Student: Which surface of the serine/threonine-protein kinase RsbW does this 71-residue minibinder cover?

Target: MTEPPHSICGPAVPASLDLVHSLLAEVWASHDDVQPEDRMRFELGVTEIAGNIVEHAAAPAPIDFHLGVEVFDDRLEARFRDPGRRVEIDFDRATMPDAMAESGRGLALVLAVVDELTYRHDGSDNHWLVVRRRTPA

Starting binder: SEEIKEFYNSLNEEEKEIFEKGVEALKVFYNDPEVTIDEEELKKFIKILLKFYELLQKKKKSFLKVYRELR

Tutor: A helical face, where the target's nonpolar Leu17, Met40, Leu44 and Leu109 lie among charged residues such as Glu43, Glu48 and Arg105. All structures and binding effects here are computed estimates, presumably reasonable but not measured. Each design is built on and compared with the parent sequence, the best so far.

Student: Where does the design with I46D and Y67K stand against the parent sequence?

Tutor: Behind it in predicted binding. In binder helix 4, Ile46 rests against the target's Glu37, Met40 and Arg41; aspartate pairs with Arg41 but sits near the like-charged Glu37. In helix 5, Lys67 forms a salt bridge to target Glu48 but lacks tyrosine's packing with Leu44, Thr47 and Leu109. The binder shifts, and either mutation could be responsible.

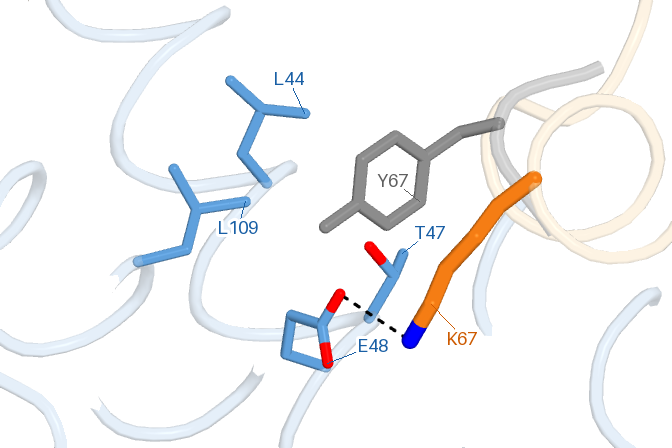
Y67K beside target Leu44, Thr47, Glu48 and Leu109, with the old side chain gray, the new one orange and target residues blue. The close-ups each come from a single predicted structure, whose polar contacts are dashed; the text follows the consensus of the predictions, so the two can differ.

Student: How does R68H affect recognition of the target?

Tutor: Predicted recognition is essentially the same, so the parent sequence stays. This helix 5 position keeps target Leu17 but loses Thr47 and the salt bridge to Glu55. New bridges from binder Lys65 and Arg71 to target Asp18 and Glu55 may compensate.

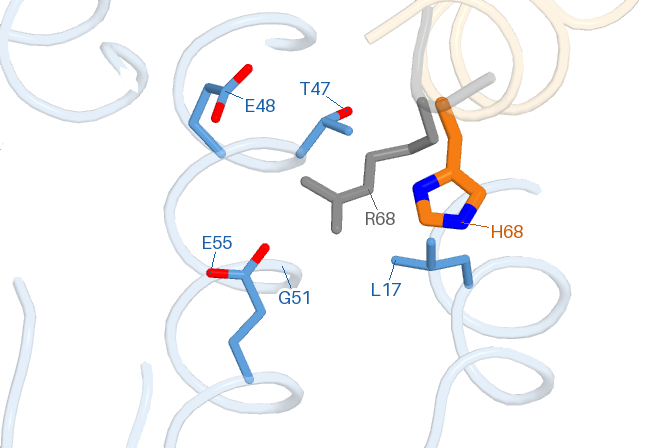
R68H with target Leu17, Thr47 and Glu55.

Student: Is E54F a gain-of-affinity mutation?

Tutor: No, it reduces predicted affinity. Phenylalanine in helix 4 settles against target Pro36, which glutamate only grazes. Elsewhere, binder Ser62 and Arg68 lose packing with target His21 and Thr47, but other contacts form, leaving the cause unclear.

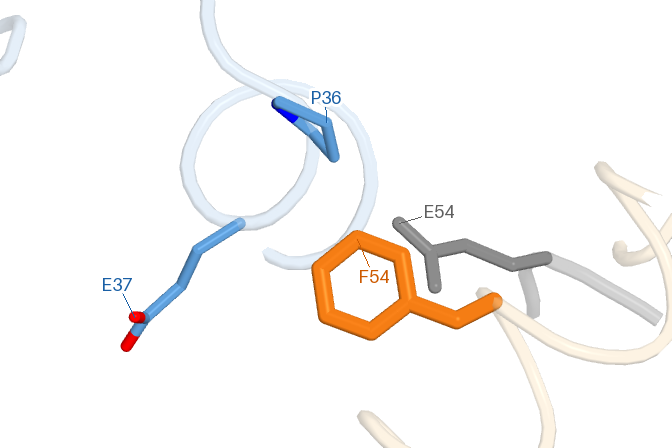
E54F with target Pro36 and Glu37.

Student: Where does I46V with F63R rank?

Tutor: Far behind in modelled binding. Phe63 in helix 5 covers target Met40 and Leu44, whereas arginine turns to the polar Glu43 and Thr47. The binder shifts, and its Val46 meets target Val113. Losing nonpolar cover around Met40 probably hurts, though neither mutation is isolated.

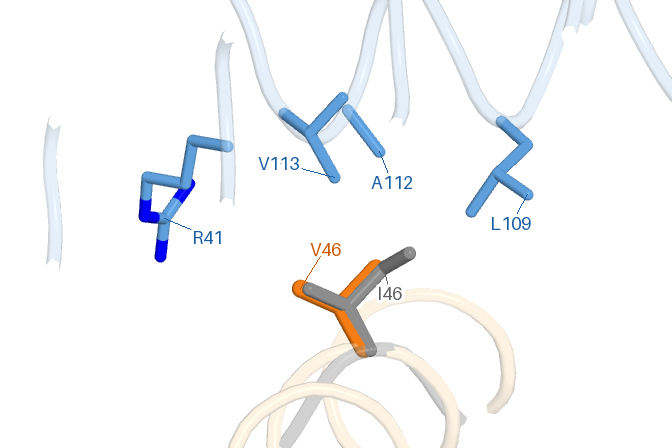
I46V near target Arg41 and Val113, with the old binder laid onto the new pose.

Student: What do F29L and P33T do to recognition?

Tutor: It is predicted to suffer. Leu29 in helix 2 retains target Ala108 and Leu109, while Thr33 in helix 3 loses proline's faint touch on target Arg105. The cost may lie elsewhere, as binder Tyr30 loses its hydrogen bond to target Glu48 and binder Phe45 leaves Leu109.

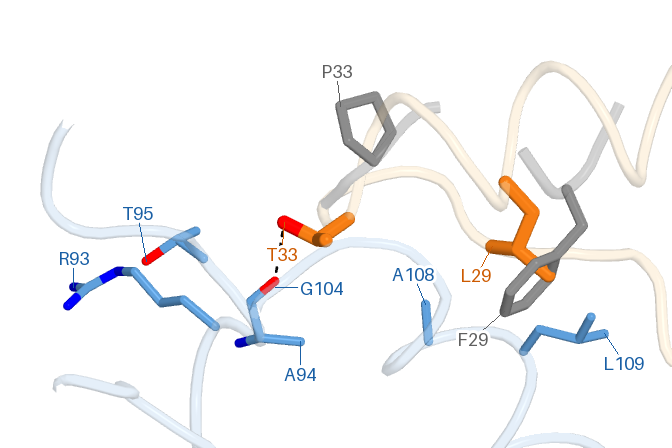
F29L and P33T near target Ala108 and Leu109, with the old binder laid onto the new pose.

Student: Do F29Y and P33D raise affinity?

Tutor: No, computed affinity falls. Tyr29 leaves the target's Ala108 and Leu109 and merely brushes Arg105, Asp33 finds no stable partner, and the binder shifts. A hydroxyl may suit that nonpolar patch poorly, but the aspartate could also matter.

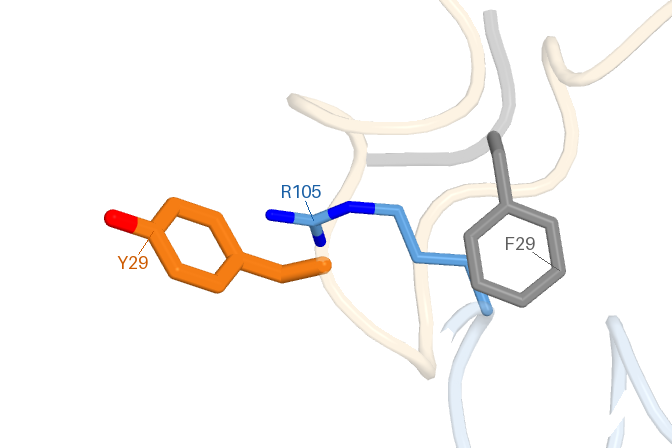
F29Y near target Arg105, with the old binder laid onto the new pose.

Student: How does Y53F compare with the parent sequence?

Tutor: It falls behind in predicted binding. The helix 4 ring still lies against target Arg39, Met40 and Glu43, but without the hydroxyl it cannot hydrogen-bond to Glu43. That suggests the bond itself is valuable.

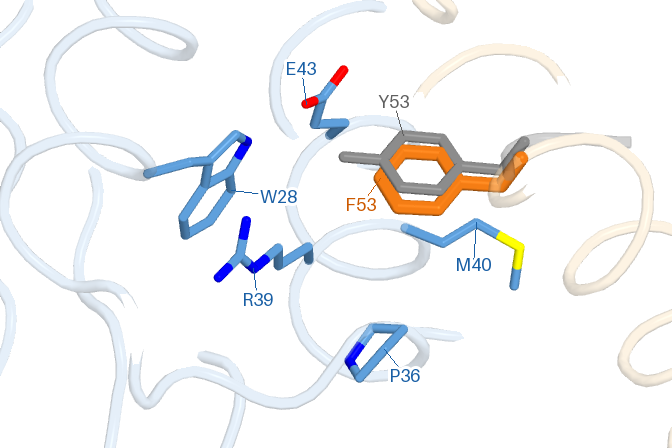
Y53F with target Arg39, Met40 and Glu43.

Student: What happens to recognition with F63A?

Tutor: Modelled recognition suffers. Alanine is too short to reach target Met40 and Leu44, and the binder shifts, its Ile46 leaving target Glu37, Met40 and Arg41. The phenyl ring seems to help seat the neighbouring helix too.

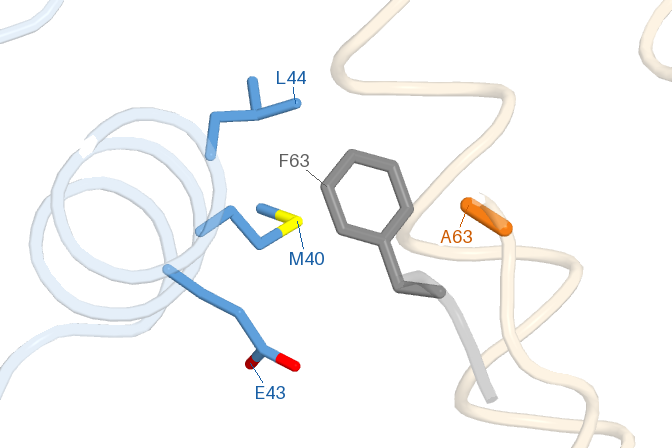
F63A with target Met40, Glu43 and Leu44.

Student: Is there an affinity gain from I46E with Y53M?

Tutor: No, predicted affinity drops sharply. Both original residues lie against target Met40, and Tyr53 bonds to target Glu43. This design cannot be placed reliably, so its contacts are unknown; repulsion between Glu46 and target Glu37 is only a possibility.

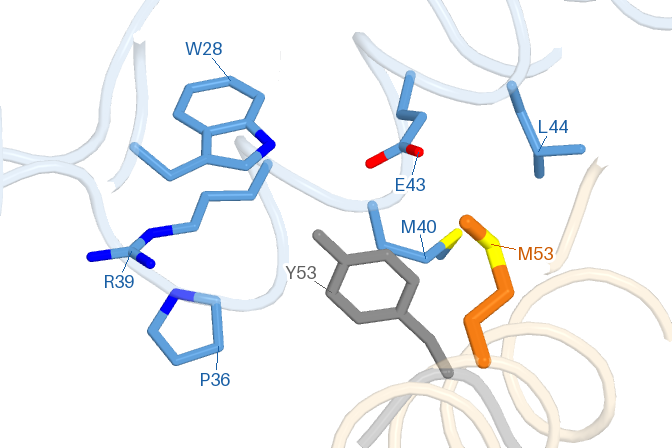
Y53M with target Arg39, Met40 and Glu43.

Student: Where does F29L with K61F stand?

Tutor: Ahead in predicted binding, and it becomes the parent sequence. Leu29 keeps target Leu109 but drops Ala108, and loop position 61 has no lasting contact before or after. Binder Asn31, Thr36 and Glu54 pick up target Arg105, Ala112 and Pro36, respectively. Since F29L loses when paired with P33T, the partner mutation seems to matter, but the contacts don't show how.

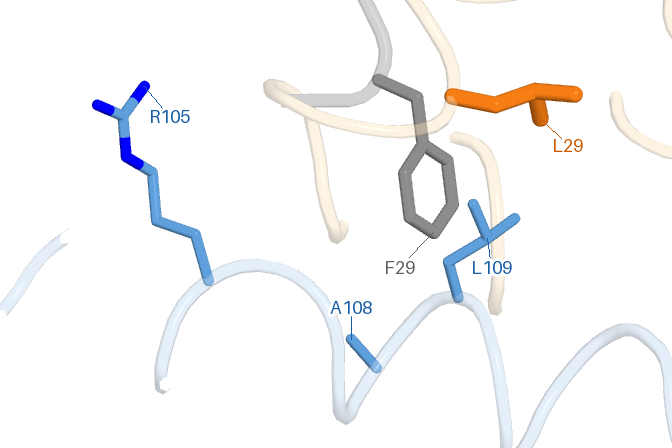
F29L with target Arg105, Ala108 and Leu109.

Student: How does T36L change recognition?

Tutor: Predicted recognition improves, and the mutation is carried forward. Threonine in helix 3 touches only target Ala112, while leucine spans Ala108, Leu109 and Ala112. A larger, nonpolar side chain probably shields this hydrophobic patch from water more fully.

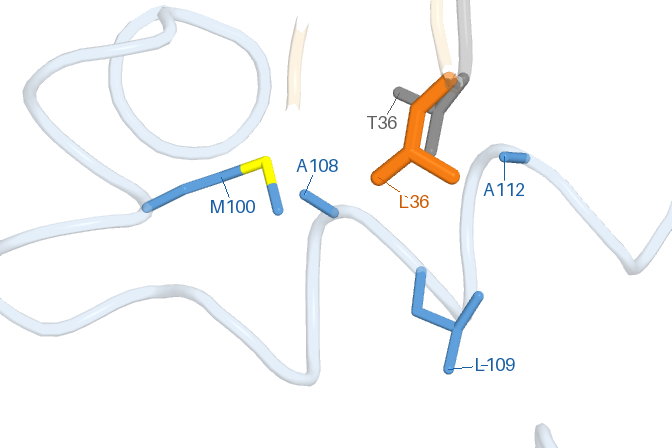
T36L with target Ala108, Leu109 and Ala112.

Student: Do Y30R and L64V add affinity?

Tutor: No, expected affinity is about unchanged, so the parent sequence stays. Arg30 pairs with target Glu48 and bonds to the Glu102 backbone, but puts positive charge beside Arg105, where tyrosine packs. In helix 5, Val64 keeps target His21 and trades Glu43 and Thr47 for Leu17. Gains and losses may cancel.

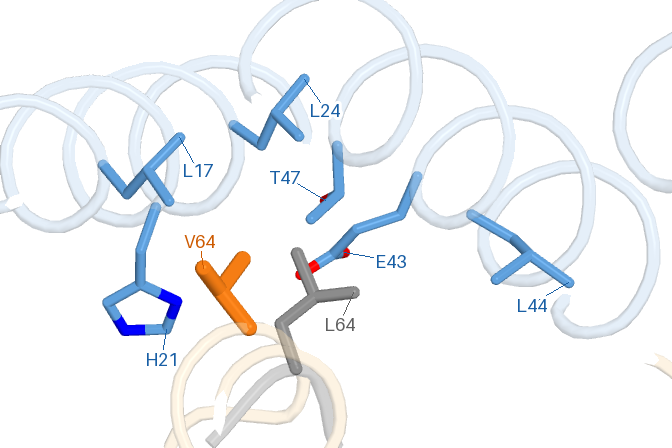
L64V with target Leu17, His21, Glu43 and Thr47.

Student: And where does L64V rank when paired with R68Y?

Tutor: Ahead in modelled binding, and both mutations join the parent sequence. Val64 exchanges target Glu43 for Leu17, keeping His21 and Thr47. Arg68, by now touching target Leu17 and His21 and pairing with Asp18, gives way to a ring across Pro14, Leu17 and Gly51. Glycine leaves room that may suit a flat ring, though neither mutation earns sole credit.

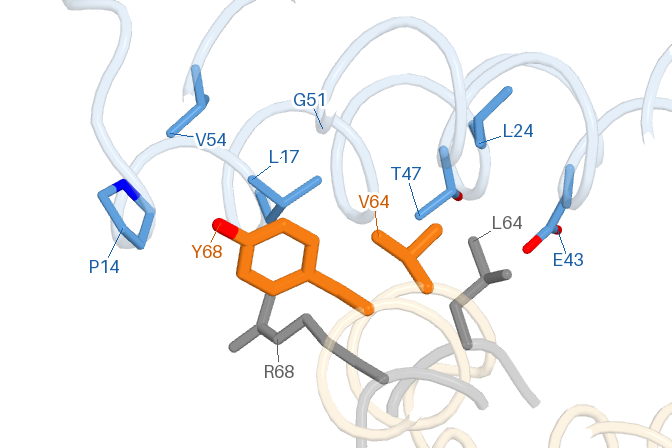
L64V and R68Y with target Pro14, Leu17, Thr47 and Gly51.

Student: What is the effect of I46R and Y53R on recognition?

Tutor: It is predicted to suffer badly. In the parent sequence, Ile46 contacts target Glu37 and Met40, and Tyr53 hydrogen-bonds to target Trp28 and Glu43. No trustworthy arrangement emerges with the arginines, so nearby acidic residues apparently aren't enough to make this pair fit.

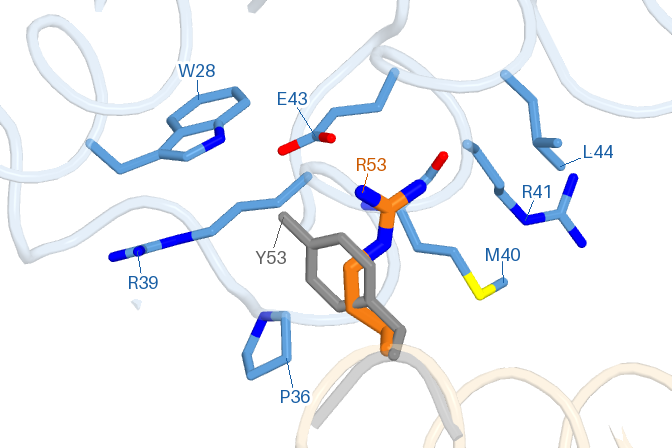
Y53R near target Trp28, Met40 and Glu43, with the variant laid onto the earlier design's pose.

Student: Does affinity rise with I46W and Y68I?

Tutor: No, computed affinity declines. Trp46 meets target Arg41 and Val113 instead of Glu37 and Met40, and binder Leu50 and Phe63 also lose Met40. Ile68 keeps target Leu17 and adds Thr47 but gives up Pro14 and Gly51. Either bulk at 46 or the missing ring at 68 could explain it.

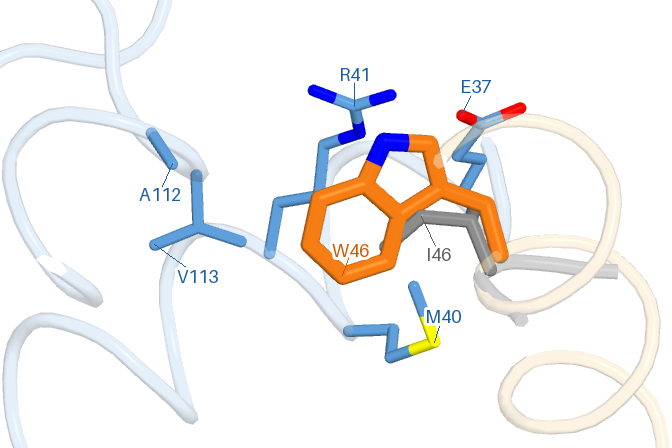
I46W with target Glu37, Met40, Arg41 and Val113.

Student: Where do E54L and V64I leave the design?

Tutor: Level in predicted binding, so neither is kept. Leu54 touches target Pro36 just as glutamate does, and Ile64 adds target Val20 to valine's contacts. The interface probably changes too little to matter.

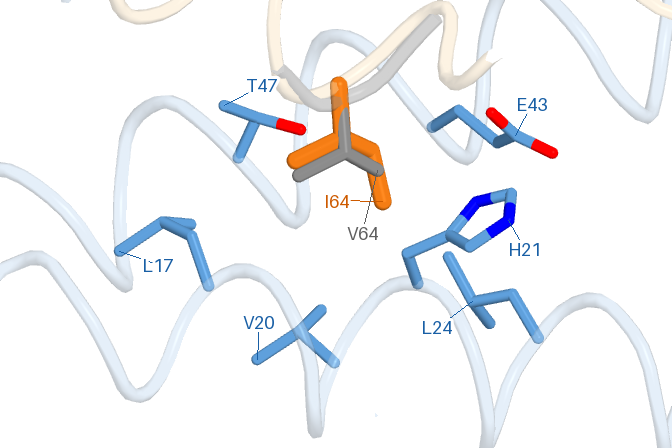
V64I with target Leu17, Val20, His21 and Thr47.

Student: How does recognition respond to Y53V with R71T?

Tutor: Predicted recognition suffers greatly. Val53 retains only target Met40, losing the hydrogen bonds to Trp28 and Glu43. The binder's terminal Arg71 bridges to target Glu48 and Glu55 and bonds to Asn52, whereas threonine scarcely reaches Glu48. Both losses plausibly contribute.

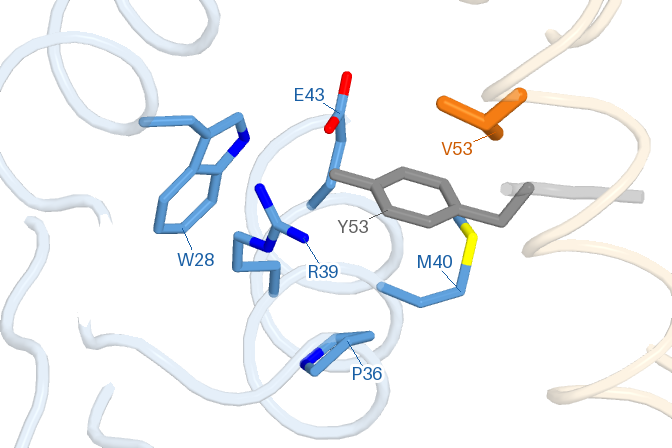
Y53V with target Trp28, Met40 and Glu43.

Student: Which design is best overall?

Tutor: The one carrying F29L, T36L, K61F, L64V and R68Y. It is predicted to bind far better than the start, with a confidently modelled interface.

Its sequence: SEEIKEFYNSLNEEEKEIFEKGVEALKVLYNDPEVLIDEEELKKFIKILLKFYELLQKKKFSFVKVYYELR

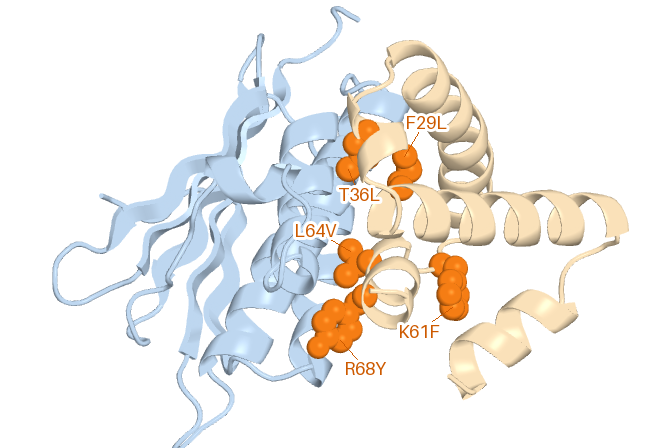
The whole final complex, target pale blue and binder pale orange, with side chains that differ from the start as orange spheres.

Student: So what does this target want from a binder?

Tutor: The predictions favor nonpolar cover around target Met40, supplied by binder Ile46, Leu49, Leu50 and Phe63, and a tyrosine at 53 whose hydroxyl reaches target Glu43. They also favor leucine at 36 against the target's Ala108, Leu109 and Ala112. Single mutations support the choices at 36, 53 and 63.

Paired mutations suggest, less firmly, an aliphatic residue at 64, tyrosines at 67 and 68, and arginine at 71 facing target Glu48 and Glu55. The predictions disfavor shrinking 53 or 63, phenylalanine at 54, and designs that put charges at 46, 53, 63 or 67, even where a salt bridge can form.